# Side-chain swaps in a minibinder against a bacterial DUF4442 domain-containing protein

The target was a bacterial DUF4442 domain-containing protein.

Target sequence: MALNLWGKLGSNPIGRTLFSKAVCFKAPYFASIHPYFHRLEPGLVEVHVKKRRSVTNHINTVHAIAMCNAAELAAGTCLDVSLDARYRWIPVGMEVKYQKMAKTNLRAVCEIANYQNLQEGDHVLPVSVLDTQGVEVFNAQIKMKVSARK

Starting binder sequence: GDDINAVVRIDFEFDDDEGTVRVRVEVERNGRRGRWVVTAPVDPDLDDDDKRDLFGDFLHHILEPVDVVIYDDNVEFYFDYDFQ

Folding the sequences together gives this model.
Amino acid sequence: MALNLWGKLGSNPIGRTLFSKAVCFKAPYFASIHPYFHRLEPGLVEVHVKKRRSVTNHINTVHAIAMCNAAELAAGTCLDVSLDARYRWIPVGMEVKYQKMAKTNLRAVCEIANYQNLQEGDHVLPVSVLDTQGVEVFNAQIKMKVSARK
Amino acid sequence: GDDINAVVRIDFEFDDDEGTVRVRVEVERNGRRGRWVVTAPVDPDLDDDDKRDLFGDFLHHILEPVDVVIYDDNVEFYFDYDFQ
């Protein structure tokens, strides 16, 4: 579903905006970070989050949890488009490291090496959140439980 | 500087047989650690989309307390969250 829609919409910025809005319609809690999907393909998702007032804290940095939301979105969509249709998944946790103050627009990147080998079990998906200079300000390890569909 | 040295760990474990979710949030900063643990009833018939939504909504709602802990060097926090 998501990969097919991306195939129709993802080739230009307007289509990517429409795709990003469609994701937020299906999962409204992500709307608060105003995500923009830049890349979406099996094994690789890149989501952009602009630094704006609605996602900044009292010290004018991107909110700590907004980065968690961006990471969850990147990992969840990456797993969705990478995982064989025989499988289903749920999130079961995450470990995140806050490394630097997030003072710019950000991009959350999830890459699953050898995604064709995904199967039943617990998987940890890495997400790197980078600033405009390519510095990692935040890292997440997102734990997913993959099960066979009934 | 701009450096932060903080780790947040979240465990979100559903037990479909019991109709519960066990949630643990642990924050670690500068050798200090705070944690919050709850086991709460949830609809035992939640599907995967419901579970994803609950996880994501939970993350959204802990936004202010965790941000304060990360930036104000404090490891004490409370959540008031309805899992129903």

Structures and outcomes alike were computed rather than measured, with each effect judged from a modelled interface.

## F14W, L63M and E64D

The first mutant changed the binder's F to W at position 14, L to M at 63 and E to D at 64, and predicted affinity rose. Where F14 had only grazed target I90, the larger W14 rested against it and hydrogen-bonded to the target's P91 backbone. The flexible M63 kept leucine's contact with target I65 and also reached C68, while binder position 64 stayed peripheral. Either new contact could have helped, and all three swaps were carried forward in the current lead.

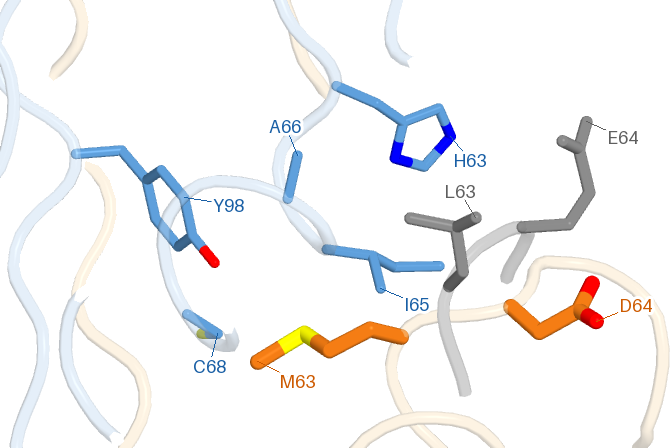
Binder L63M and E64D near target H63, I65 and C68, with old side chains gray, new ones orange and target residues blue. The close-ups each come from a single predicted structure, whose polar contacts are dashed; some don't hold up in repeat predictions, and the text doesn't count them.

## A6G, F12H and F55E

Predicted binding was much weaker with A to G at position 6, F to H at 12 and F to E at 55. Both strand swaps preserved their backbone hydrogen bonds. Binder F55, however, had covered target P91, G93 and M94 from the helix, whereas glutamate retained only P91 and sat near target E72. Lost packing and charge repulsion probably both contributed.

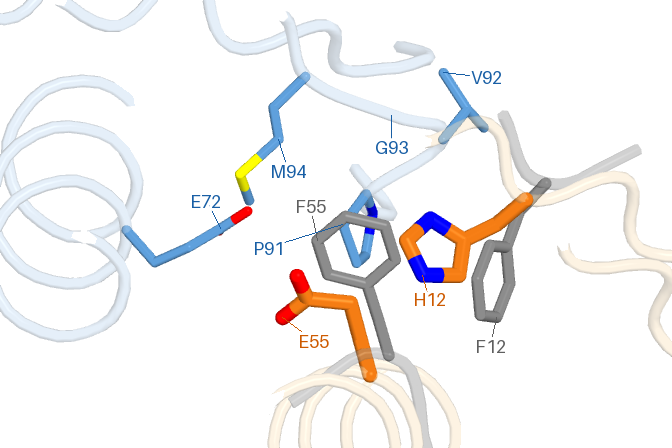
Binder F55E and F12H beside target E72 and P91 through M94.

## I4Y, D57E and Q84Y

Swapping I to Y at position 4, D to E at 57 and Q to Y at 84 lowered predicted affinity sharply. In the binder's opening loop, I4 had nestled against target Y98 through M101. Tyrosine kept the backbone bond to target Q99 but packed only against M101, suggesting a poor fit for the ring. The other two positions made little or no contact.

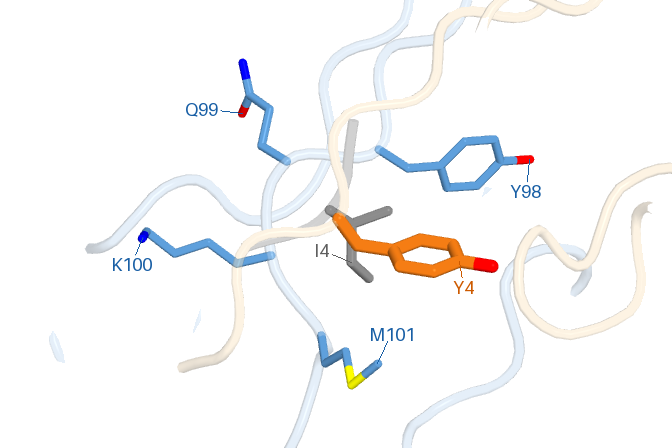
Binder I4Y beside target Y98, Q99, K100 and M101.

## R52M, F55M and L59I

With R to M at position 52, F to M at 55 and L to I at 59, predicted affinity fell steeply. Binder M52 found new neighbours in target F30 and G76 but could not donate arginine's hydrogen bond to the W89 backbone. M55 lost target G93 and M94, while binder I59 added C68 and E72. The new packing apparently did not repay these losses.

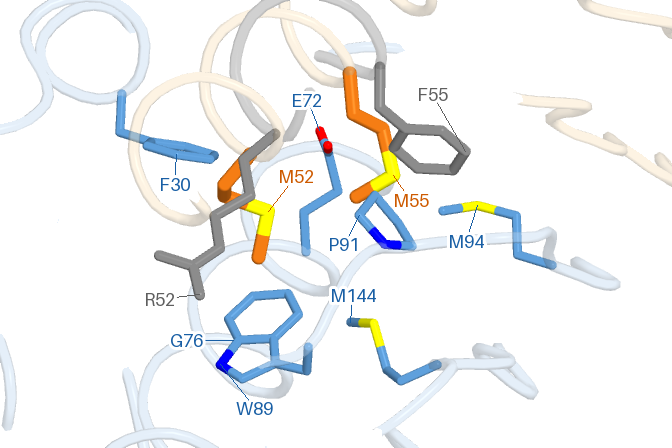
Binder R52M and F55M among target F30, E72, W89, P91 and M94.

## D3T, V8Y and Y81L

Changing D to T at position 3, V to Y at 8 and Y to L at 81 made predicted binding far weaker. Neutral T3 gave up the salt bridge to target K100. On the binder's strand, Y8 packed against target Y98 instead of V96, and I10 lost its packing with M94, perhaps because of the added bulk. Position 81 stayed off the interface.

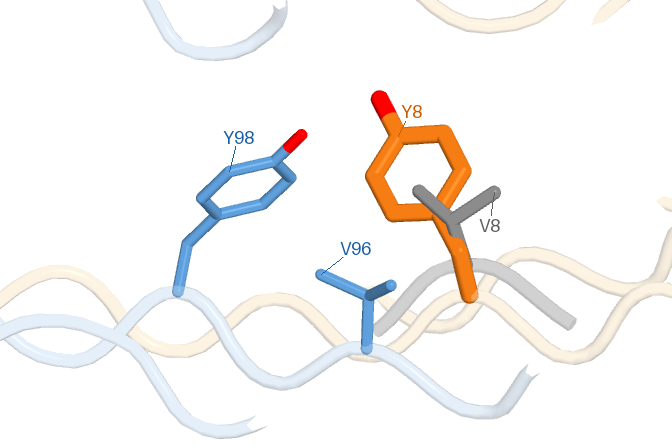
Binder V8Y beside target V96 and Y98.

## V7N, F55M and Q84L

This mutant combined V to N at position 7, F to M at 55 and Q to L at 84, and predicted affinity dropped markedly. Binder V7 had leaned on target E95 and K97, where polar asparagine made only glancing contact with the strand. M55 again missed target M94, suggesting that a thin chain covered this patch less well than a ring. Position 84 remained uninvolved.

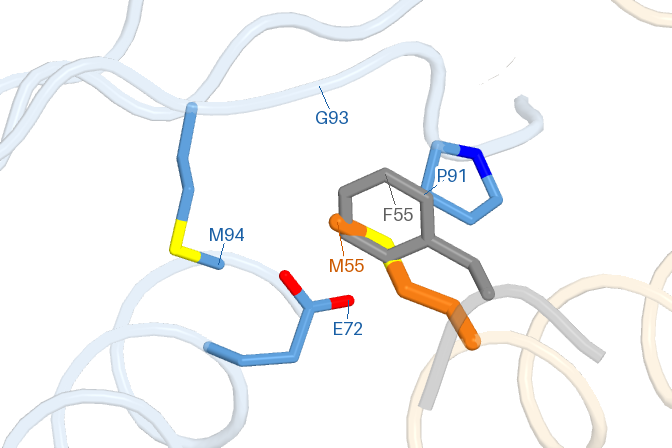
Binder F55M near target E72, P91, G93 and M94.

## A6I, D64L and Y81W

Predicted affinity fell with A to I at position 6, D to L at 64 and Y to W at 81. Binder I6 added packing against target Y98 to its backbone bond, L64 only skimmed the surface and W81 made no lasting contact. Binder H60 slipped off target Y29, but the contacts offered no clear explanation.

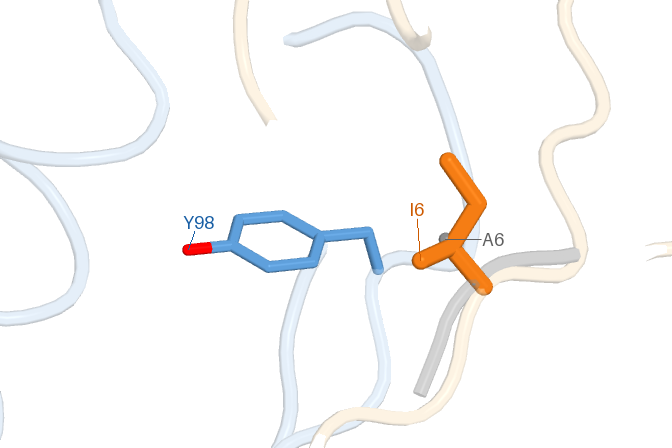
Binder A6I beside target Y98.

## V8R, F12V and R52F

Swaps of V to R at position 8, F to V at 12 and R to F at 52 left predicted binding much weaker. The binder could not be placed reliably, so its new contacts were unknown. Previously, V8 and F12 had packed against target V96 and V92, and R52 had donated a hydrogen bond to W89 that a phenyl ring could not supply.

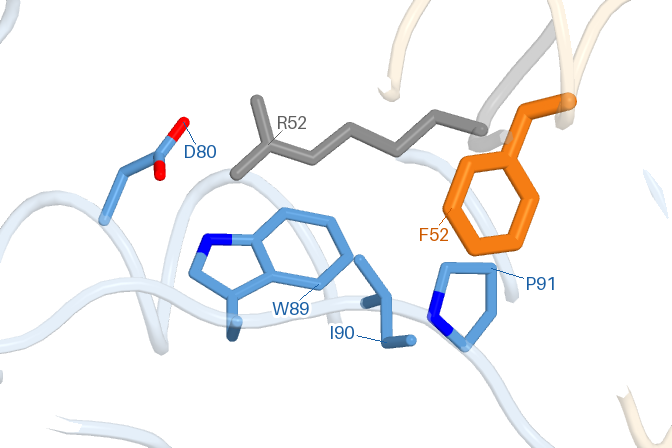
Binder R52F, laid onto the current lead's pose, near target W89, I90 and P91.

## I10H, R52K and F83R

After changing I to H at position 10, R to K at 52 and F to R at 83, predicted affinity was far lower. The more polar H10 kept its backbone bond to target M94 but lost the packing. K52 still lay against target W89 and P91 without arginine's hydrogen bond, hinting that positive charge alone was insufficient. Binder position 83 stayed clear of the target.

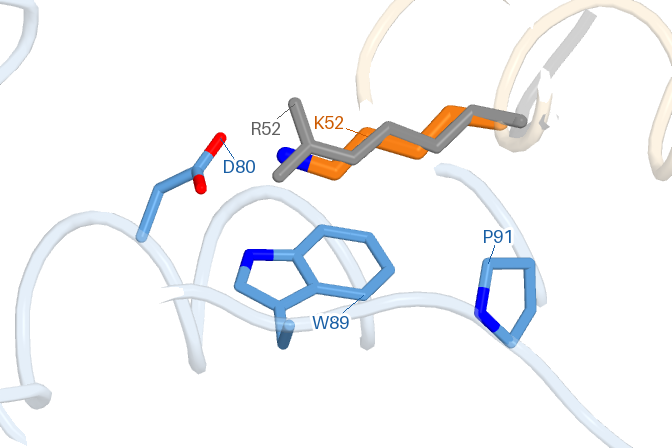
Binder R52K near target D80, W89 and P91.

## E18A, G56H and P65I

Predicted binding was stronger with E to A at position 18, G to H at 56 and P to I at 65. Binder G56 had offered only a backbone hydrogen bond to target Y29. Histidine instead laid a ring against target Y29, F30 and E72 and hydrogen-bonded to E72, suiting a patch both aromatic and acidic. Binder F55 gained target V92, although W14 lost its I90 and P91 contacts and R52 stopped packing against W89.

H56 seemed the likeliest contributor, since binder positions 18 and 65 made no lasting contact, but removing a helical proline may also have helped. This mutant became the current lead.

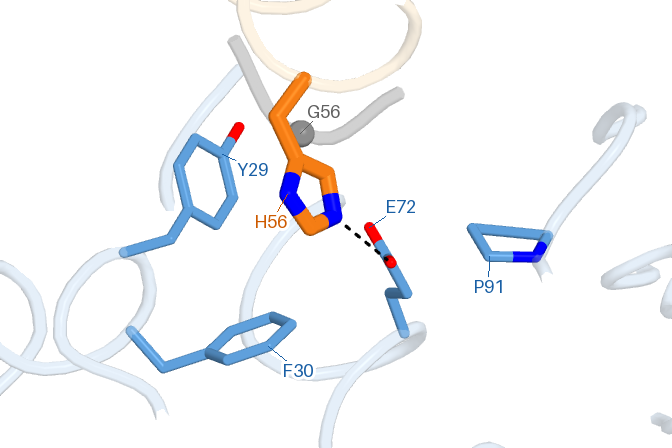
Binder G56H among target Y29, F30, E72 and P91.

## D2E, V7E and D67M

Changing D to E at position 2, V to E at 7 and D to M at 67 brought a large fall in predicted affinity. Despite keeping its charge, binder E2 lost the salt bridge to target K103, while E7 put an acid near target E95. Binder M67 touched target A64 but forfeited aspartate's hydrogen bonds to N57 and the A64 backbone. Each change plausibly cost something.

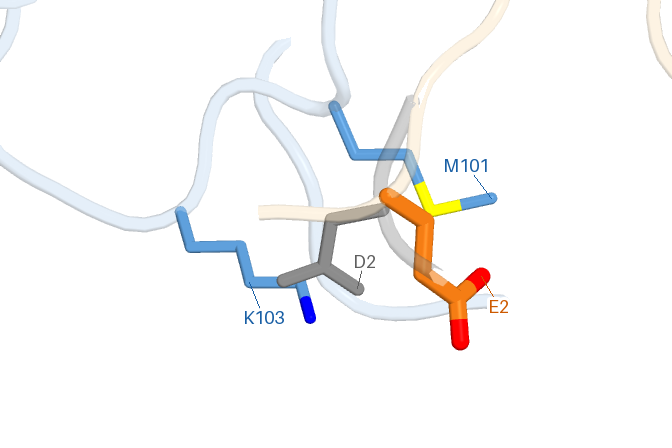
Binder D2E beside target M101 and K103.

## G1Y, H56Y and I70W

With G to Y at position 1, H to Y at 56 and I to W at 70, predicted binding weakened. Binder Y56 kept histidine's packing and added target P91, but traded the hydrogen bond to E72 for a backbone bond to Y29. Y1 still only brushed target M101, and W70 stayed on Y98. The bond to E72 may have mattered more than extra surface.

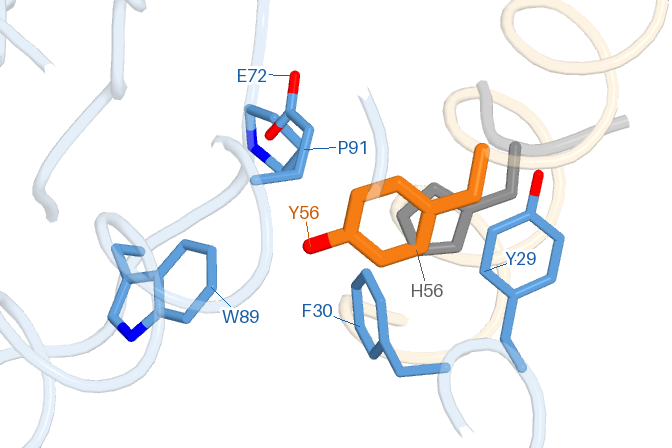
Binder H56Y among target Y29, F30, E72 and P91.

## D48S, R52K and Y71F

Predicted affinity fell sharply with D to S at position 48, R to K at 52 and Y to F at 71. Each swap removed a polar link from the binder's helix to the target: the salt bridge to R88, the hydrogen bond to the W89 backbone and the hydrogen bond to T61, respectively. K52 and F71 retained some packing, apparently too little to compensate.

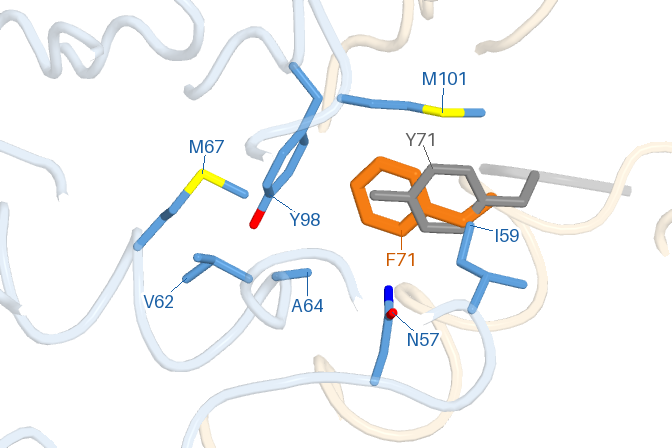
Binder Y71F near target I59, A64, Y98 and M101.

## D2M, I4N and D67Q

The mutant with D to M at position 2, I to N at 4 and D to Q at 67 had much weaker predicted binding. Binder M2 lost both the salt bridge to target K103 and the backbone bond to M101. N4 no longer packed against target K100 or M101, suggesting a loosened opening loop. Q67 preserved most of aspartate's contacts but not the hydrogen bond to target N57.

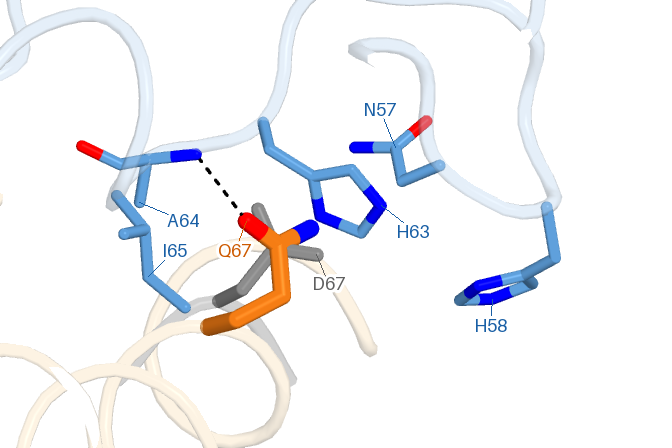
Binder D67Q beside target N57, H63 and A64.

## I4H, I10L and D48I

Swapping I to H at position 4, I to L at 10 and D to I at 48 greatly reduced predicted affinity. Like tyrosine earlier, binder H4 packed only against target M101. I48 lay along target R88, W89 and I90 but could not pair with the arginine's charge. These losses presumably outweighed the packing L10 gained against target M94.

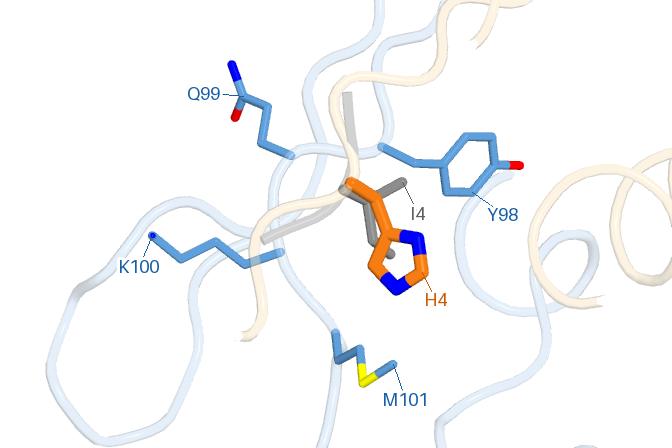
Binder I4H beside target Y98 through M101.

## A6L, M63L and Y71K

Predicted binding was weaker after A to L at position 6, M to L at 63 and Y to K at 71. Binder L6 added packing against target Y98, and L63 reached I65 and C68 just as methionine had. The likelier cause was K71, which exchanged tyrosine's contacts with target I59, T61 and M101 for H58 alone. Nearby, binder D67 lost target N57.

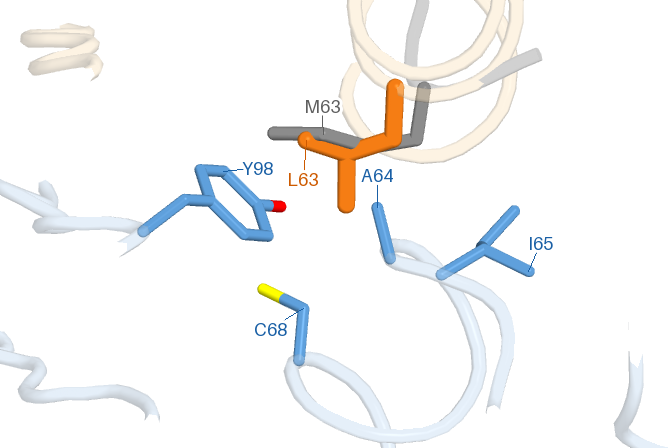
Binder M63L near target A64, I65, C68 and Y98.

## H56M, L59R and Y71F

Changing H to M at position 56, L to R at 59 and Y to F at 71 lowered predicted affinity. Binder R59 gave up leucine's contact with target I65 but gained a hydrogen bond to N69 and a salt bridge to E72. Meanwhile, M56 and F71 lost the hydrogen bonds to target E72 and T61. Those losses, or the cost of burying a charge, may have outweighed the gains.

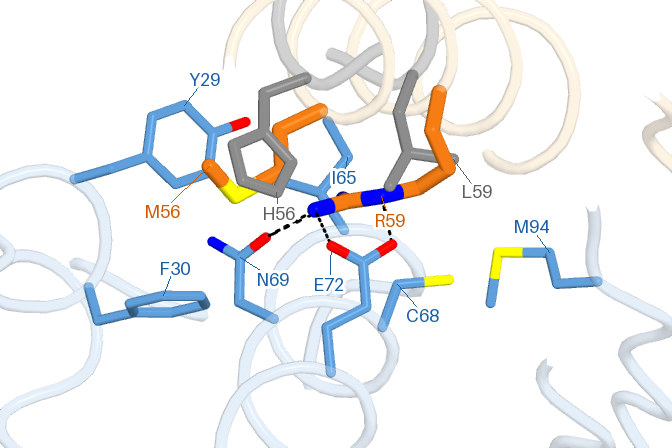
Binder L59R and H56M among target Y29, F30, N69, E72 and M94.

## A40L, F55W and D64E

With A to L at position 40, F to W at 55 and D to E at 64, predicted affinity declined. Binder W55 still covered target P91 through M94 and added a hydrogen bond to E72, although R52 lost P91. The longer E64 dropped the bond that D64 had by then formed with target H63, and binder L40 lay off the interface. No single cause stood out.

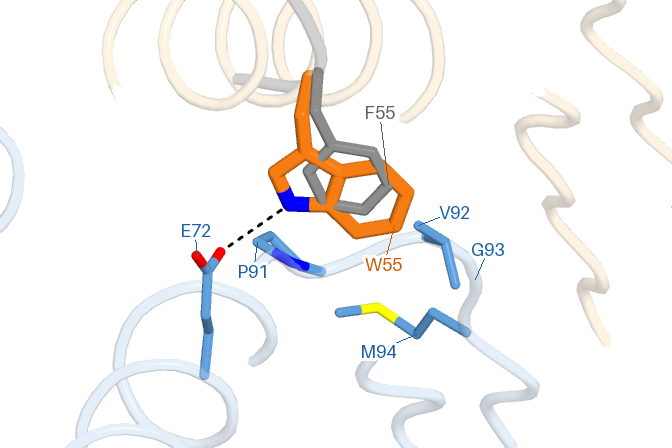
Binder F55W beside target E72 and P91 through M94.

## A6P, L59Q and Y71P

Swaps of A to P at position 6, L to Q at 59 and Y to P at 71 made predicted binding far weaker. No dependable arrangement of the complex emerged. Lacking a backbone NH, proline could have disrupted both the strand's pairing with target Y98 and the binder's helix. Glutamine also put a polar group where leucine had met target I65 and M94.

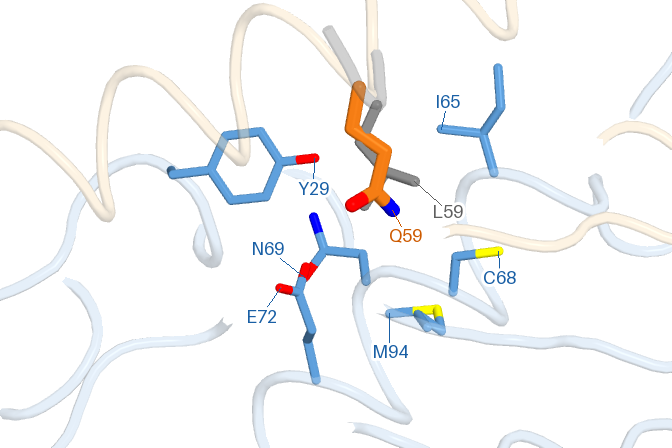
Binder L59Q with target I65, C68, N69, E72 and M94.

## The final design and what the target favored

The best design combined F to W at position 14, E to A at 18, G to H at 56, L to M at 63, E to D at 64 and P to I at 65. Its interface was confidently modelled, and its predicted binding was stronger than the starting binder's.

Final binder sequence: GDDINAVVRIDFEWDDDAGTVRVRVEVERNGRRGRWVVTAPVDPDLDDDDKRDLFHDFLHHIMDIVDVVIYDDNVEFYFDYDFQ

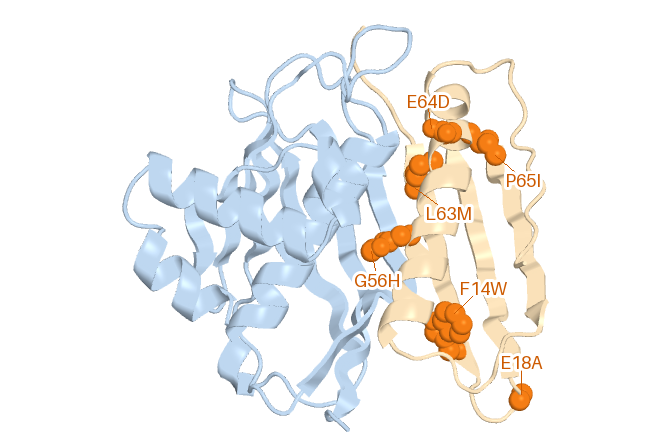
The final complex, with the target pale blue, the binder pale orange and side chains that differ from the start as orange spheres.

Because swaps came in groups, preferences at single positions remained inferences. The predictions favored a binder strand paired with target V92 through Y98, carrying small A6 and hydrophobic V7, V8, I10 and F12. Ahead of it, they favored aspartates at 2 and 3 for target K103 and K100, and branched, nonpolar I4.

Along the binder's helix, they favored F55 over target P91 through M94, aliphatic residues at 59 and 63 against target I65, and a hydrogen-bonding ring, H56, beside target Y29, F30 and E72. Polar anchors flanked this core: binder D48 to target R88, R52 to the W89 backbone, D67 to N57 and A64, and Y71 to T61. The predictions argued against trading those anchors for packing alone, placing acids near target E72 or E95, putting rings at binder positions 4 or 8, and introducing proline into the contacting strand or helix.